# Tuning a nanobody against a bacterial nucleotidyltransferase domain

A tryptophan sits on a helix of our target, a bacterial polymerase beta nucleotidyltransferase domain-containing protein. It shares the binding site with a strand, a cluster of aspartates and an aromatic patch.

The target sequence: MLSDALQFSNELRNQISEALKPLHPDKVIIFGSHAWGQPTEDSDIDLYVVTQDDFVPSTWRQKRDIVRRISNQILDLRTRYPIDLLVHTRPMHREFIERRSSFARQIMSEGTRLL

The starting nanobody: EVQLVESGGGVVQPGGSLRLSCAASGFTLSSYPMYWYRQAAGIERELIASIKRTGRTFYVKSVKGRFTISRDNSENTMYLQMNSLRAEDTGLYYCAKQLEDFWYTGYPVFLSDLYWGQGTLVTVSS

Structure prediction before any mutation:
């Protein structure tokens, strides 16, 4: 049982990494129960992606398109698993870290970095 | 008109419990990702818990196992049950609604993308 959960987790991590590599993201981090908890089969996969974009999006369309680019690359995985995305450009990531929230600290210190 | 009204804050001893309510009007609460944030003195508001349209929940590590987010769709109300309270839980607690429908994320992109309630104060002291 524990061995099966570890194998599943490793396989999932590999699939995410390979799907997102072509976009050359600055960071891909799994957080939440799959990184620091006891995930169940119903647990969401919480994924933090920092893109290589150097701008702060100013319209909801720009924000949507940034997230959609990531979501499309993992579409197959999203049809099989409940995946939640948090997506930042480089300057959004810098602001997120500068706020020093417990959420940001937990992702960065206790998340599992894939890329 | 969208409206969020928090209530249930108060003064409690360490180890105690409080239940916060967020009554929503002007929209169907279960149709949007909803959030609880808190703001301690001298720091920015920070996400502590969320509930997705599907009912799936997320908690930051510092509250997981002590706090439970839930909703009652018939009352159009979200709740935060806070148990085993600590001094560091002291702060203003806000519920928040996503302004834009980001149907593929359960997390806010910017704090400015959220509609905020007025906040309810929780003080944990002996």
């Amino acid at each position: 049982m524990l061995s099966d959960a570890l194998q599943f987790s490793n396989e999932l991590r590999n699939q995410i990494s390979e799907a997102l590599k072509p976009l050359h993201p600055d960071k891909v981090i799994i957080f939440g129960s799959h990184a620091w908890g006891q995930p169940t089969e119903d647990s969401d996969i919480d994924l933090y992606v920092v893109t290589q974009d150097d701008f702060v999006p100013s319209t909801w369309r720009q924000k949507r398109d940034i997230v959609r680019r990531i979501s499309n690359q993992i579409l197959d995985l999203r049809t099989r698993y409940p995946i939640d995305l948090l997506v930042h450009t480089r300057p959004m990531h810098r602001e997120f870290i500068e706020r020093r929230s417990s959420f940001a600290r937990q992702i960065m210190s206790e998340g599992t970095r894939l890329l | 008109e969208v409206q969020l009204v928090e209530s249930g804050g108060g003064v409690v001893q360490p180890g105690g419990s409080l239940r916060l309510s967020c009554a929503a009007s002007g929209f169907t609460l279960s149709s949007y990702p909803m959030y609880w944030y808190r703001q301690a003195a001298g720091i920015e508001r920070e996400l502590i818990a969320s509930i997705k349209r599907t009912g799936r929940t997320f908690y930051v590590k510092s509250v997981k196992g002590r706090f439970t987010i839930s909703r009652d769709n018939s009352e159009n109300t979200m709740y935060l049950q806070m148990n085993s309270l600590r001094a560091e839980d002291t702060g203003l607690y806000y519920c928040a609604k996503q302004l834009e429908d980001f149907w593929y994320t359960g997390y806010p992109v910017f704090l400015s993308d959220l509609y905020w309630g007025q906040g309810t104060l929780v003080t944990v002291s002996s």

Every structure and outcome here is computed, not measured. Numbering is sequential along each chain and follows no antibody scheme. Each mutant is built on the current lead, the best design so far, and compared with it.

## 1. Y107R

Q: Would the Y107R mutant bind the target less well than the starting design?

A: Yes, far less well, by prediction. In the binder's CDR3 loop, Y107 rests against target F31, D84, L86 and F103 and hydrogen-bonds to D46. Arginine yields no reliable model of the complex, suggesting that nearby acids cannot compensate for losing the ring.

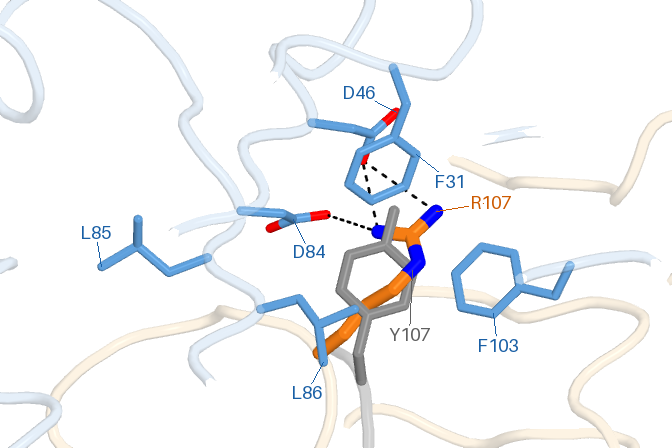
Y107R beside target F31, D46 and F103, with the old side chain gray, the new one orange and target residues blue. These views use one predicted model apiece and draw its polar contacts as dashes; the discussion ignores those that don't recur across predictions.

## 2. G106S

Q: Does G106S make the nanobody less effective at binding?

A: No, it is predicted to be more effective. Glycine only grazes target D84, whereas serine hydrogen-bonds to it through both backbone and side chain, probably securing the loop. This becomes the current lead.

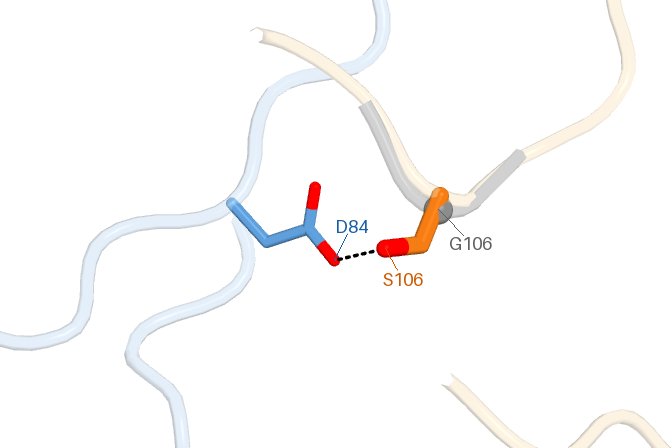
G106S beside target D84.

## 3. S106M

Q: Does S106M reduce affinity for the target?

A: Yes, predicted affinity falls. Methionine leans on target D84 but loses both hydrogen bonds, and a greasy side chain seems a poor partner for that carboxylate. Serine stays.

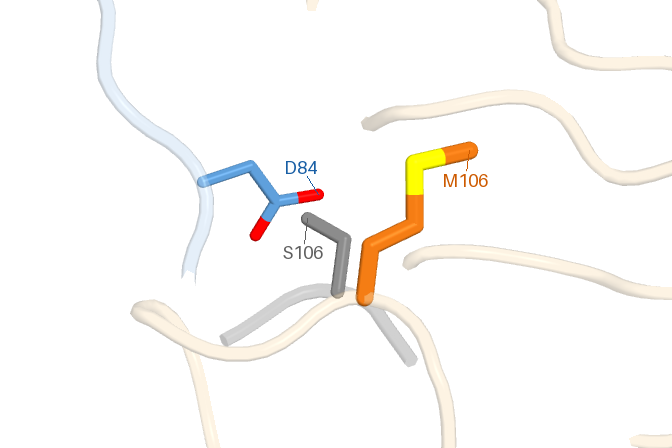
S106M beside target D84.

## 4. R56K

Q: Would the R56K mutant bind less well than the current lead?

A: No, it is expected to bind better, and it takes the lead. In CDR2, lysine keeps arginine's salt bridge to target D44 and hydrogen bond to the D42 backbone, while shedding packing against both and P82. These contacts do not explain the gain.

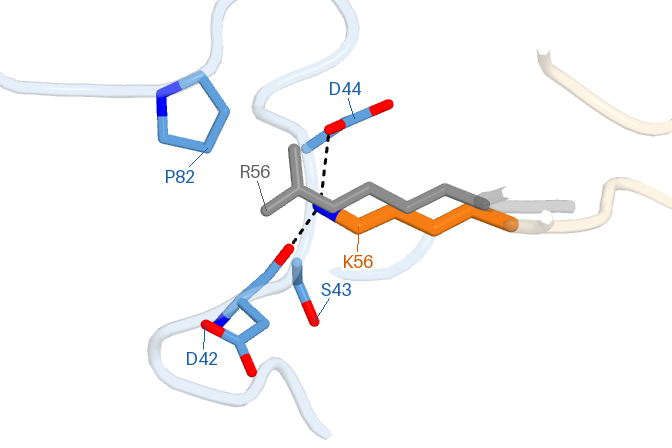
R56K near target D42, D44 and P82.

## 5. K56N

Q: Does K56N render the nanobody a less effective binder?

A: No, it is about equally effective in the model. Asparagine still reaches the target's D42 backbone and replaces the D44 salt bridge with a hydrogen bond, so charge appears optional here. The current lead keeps lysine.

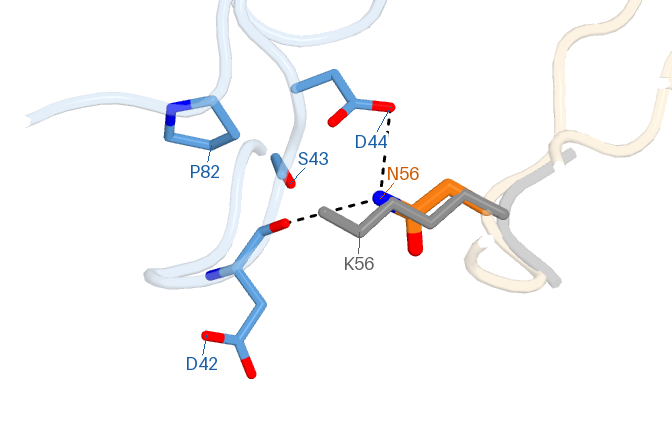
K56N near target D42, S43 and D44.

## 6. S106D/Y107Q/L111N

Q: Does S106D/Y107Q/L111N lower affinity?

A: Yes, computed affinity drops sharply, and no dependable pose emerges. Aspartate could repel target D84, and glutamine removes the ring that lay against target F31 and F103. Binder L111 had only brushed target R99, but the three effects cannot be separated.

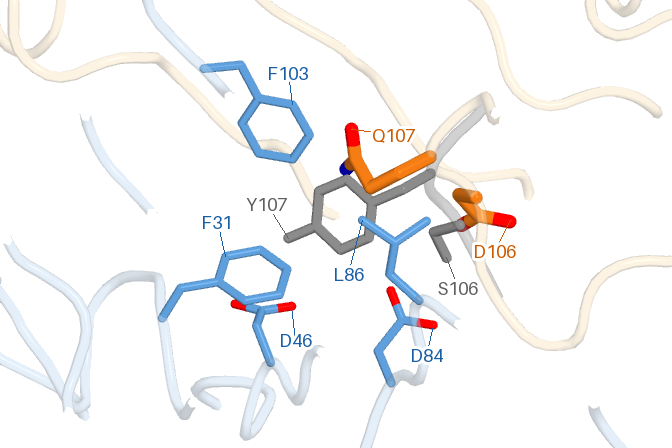
Y107Q and S106D among target F31, D46, D84 and F103.

## 7. S106G/V109S/F110P

Q: Would S106G/V109S/F110P bind less well than the current lead?

A: Yes, predicted binding is much weaker. Glycine gives up the hydrogen bonds to target D84, and proline loses phenylalanine's broad contact with target V56, P57, K63 and M92. Binder position 109 makes only glancing contact either way. Both polar and hydrophobic losses plausibly contribute.

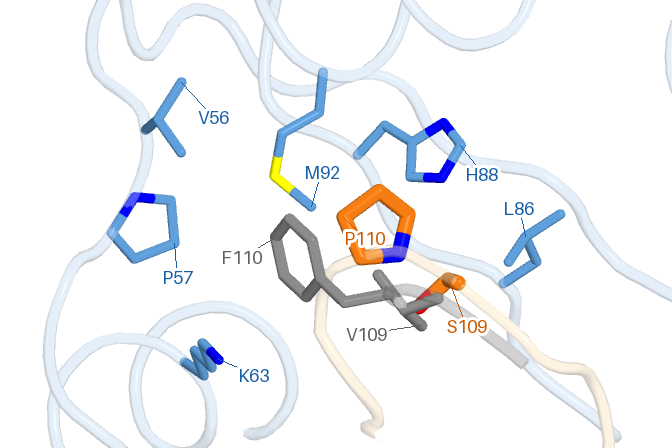
F110P and V109S near target V56, P57, K63, H88 and M92.

## 8. F58I/Y104R/P108W

Q: Does F58I/Y104R/P108W make binding less effective?

A: Yes, far less in the model, which cannot place the nanobody with confidence. Previously, binder F58 met target W36 and F103, Y104 lay along target V67, R68, S71 and R78, and P108 skimmed target L86. Lost rings, repulsion between arginines and tryptophan's bulk are all possible causes.

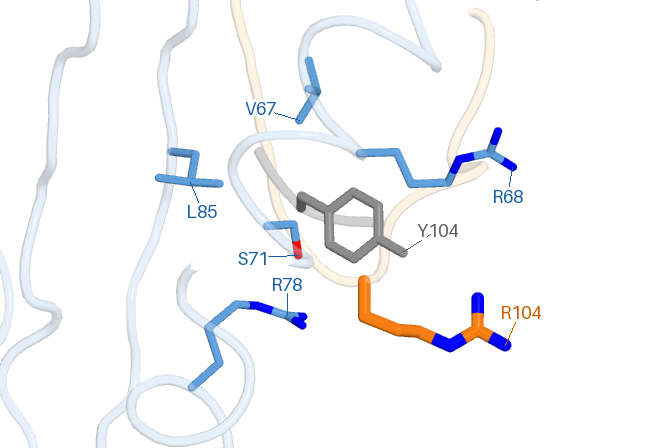
Y104R laid onto the earlier design's pose, near target V67, R68, S71 and R78.

## 9. E100Y/S106G/V109S

Q: Does E100Y/S106G/V109S reduce affinity?

A: Yes, it reduces the modelled affinity. Tyrosine loses glutamate's contact with target W60, and glycine again forfeits the bonds to target D84. The new serine hydrogen-bonds to the target's V87 backbone, apparently without making up the difference.

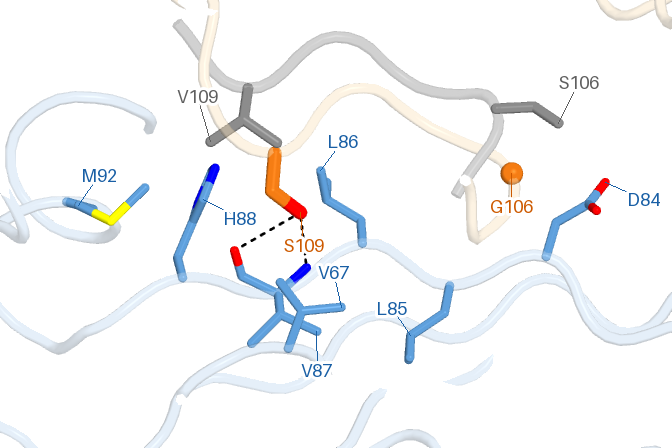
V109S and S106G along target D84, L85, L86 and V87.

## 10. K52V

Q: Would the K52V mutant bind less well?

A: Yes, it is predicted to bind far less well. In CDR2, K52 forms salt bridges with target D44, D46 and D84. Short, neutral valine makes no lasting contact, likely leaving this acidic cluster without its central countercharge. Binder K56 also loses its bond to target D42.

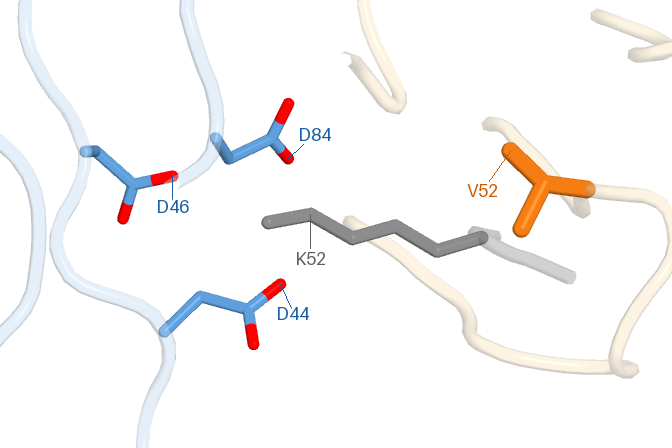
K52V facing target D44, D46 and D84.

## 11. Q98P/D101Y/W103P

Q: Does Q98P/D101Y/W103P leave the nanobody less effective?

A: No, predicted binding improves, making this the current lead. None of these CDR3 positions touches the target consistently, before or after, but their neighbors rearrange. Binder L99 now meets target W60, and Y104 trades packing on target V67 and R68 for a hydrogen bond to R78. Binder T105 gains target V67 while losing its bond to the L85 backbone. The prolines may shape the loop, though no single mutation can take the credit.

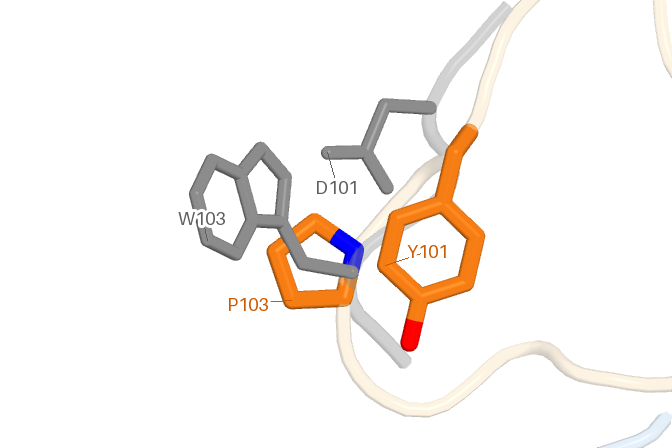
W103P and D101Y, with no target residue close enough to draw.

## 12. T105P

Q: Does T105P lower affinity for the target?

A: Yes, predicted affinity falls steeply. Threonine touches target V67 and bonds to D84 through its own backbone; proline, lacking a backbone NH, does neither. Binder Y104 and S106 also lose their backbone bonds to target L85 and D84, suggesting that the whole segment loosens from the strand.

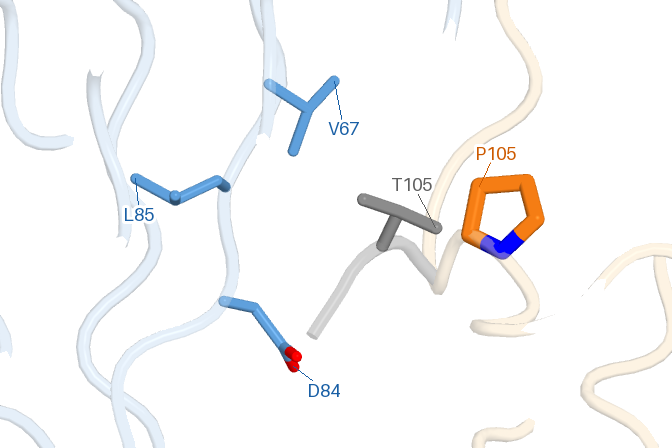
T105P near target V67, D84 and L85.

## 13. K56R/E100I/T105I

Q: Would K56R/E100I/T105I bind less well than the current lead?

A: Yes, weaker binding is expected. Arginine preserves the polar links to target D42 and D44, and binder I100 still meets target W60. Binder I105 adds packing on target L85, but both it and S106 lose their backbone bonds to target D84. That may contribute, as may restoring arginine, which ranked below lysine earlier.

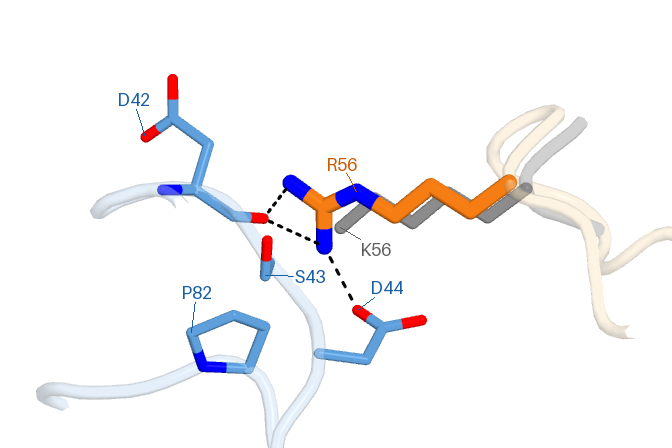
K56R near target D42, D44 and P82.

## 14. S106G/Y107F/D113Q

Q: Does S106G/Y107F/D113Q render binding less effective?

A: Yes, much less, by prediction. Glycine drops the hydrogen bonds to target D84, phenylalanine keeps the ring contacts but lacks the hydroxyl for target D46, and glutamine loses the salt bridge to target K63. How the cost divides among them is unknown.

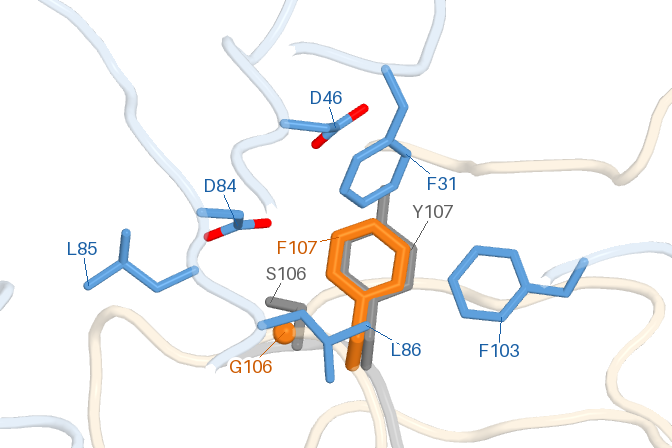
Y107F and S106G among target F31, D46, D84 and F103.

## 15. Y104F

Q: Does Y104F reduce affinity?

A: No, computed affinity stays about the same. Phenylalanine still lies against target R78 and pairs its backbone with target L85. The lost R78 hydrogen bond and S71 contact therefore seem dispensable. The current lead keeps tyrosine.

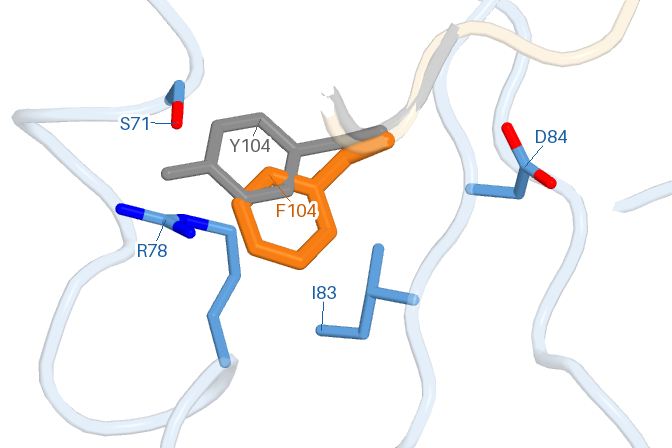
Y104F near target S71 and R78.

## The best design

Mutant 11 ranks highest, carrying R56K/Q98P/D101Y/W103P/G106S. It is predicted to bind far better than the start, with a confidently modelled interface.

Its sequence: EVQLVESGGGVVQPGGSLRLSCAASGFTLSSYPMYWYRQAAGIERELIASIKRTGKTFYVKSVKGRFTISRDNSENTMYLQMNSLRAEDTGLYYCAKPLEYFPYTSYPVFLSDLYWGQGTLVTVSS

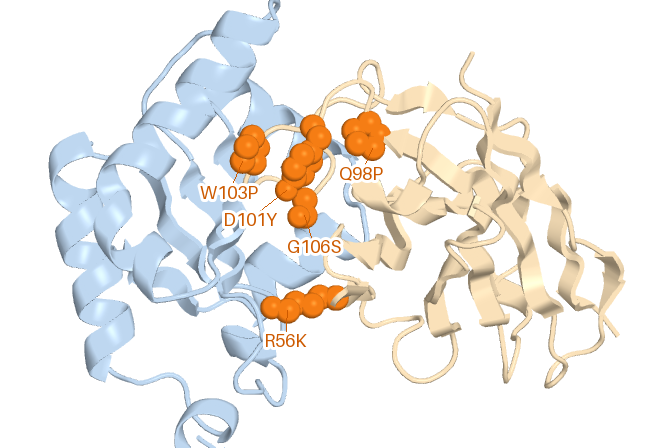
The final complex, with the target pale blue, the binder pale orange and side chains that differ from the start as orange spheres.

## What this target wants

The predictions favor a binder that complements the target's D44, D46 and D84 with lysine at binder position 52, a small hydrogen-bonding serine at 106 and tyrosine at 107, whose ring also meets the aromatic patch. At binder position 56, lysine beats arginine, and asparagine does about as well as lysine.

They also favor keeping the backbone of binder residues 104 to 106 bonded to the target strand, with tyrosine or phenylalanine at 104 and threonine at 105. Binder P98, Y101 and P103 help as a set. The binder's aromatic F58 and F110 and acidic D113 look worth keeping, although they were changed only in combinations.

The choices to avoid, by these predictions, are valine at 52, proline at 105, glycine or methionine at 106, and arginine at 107.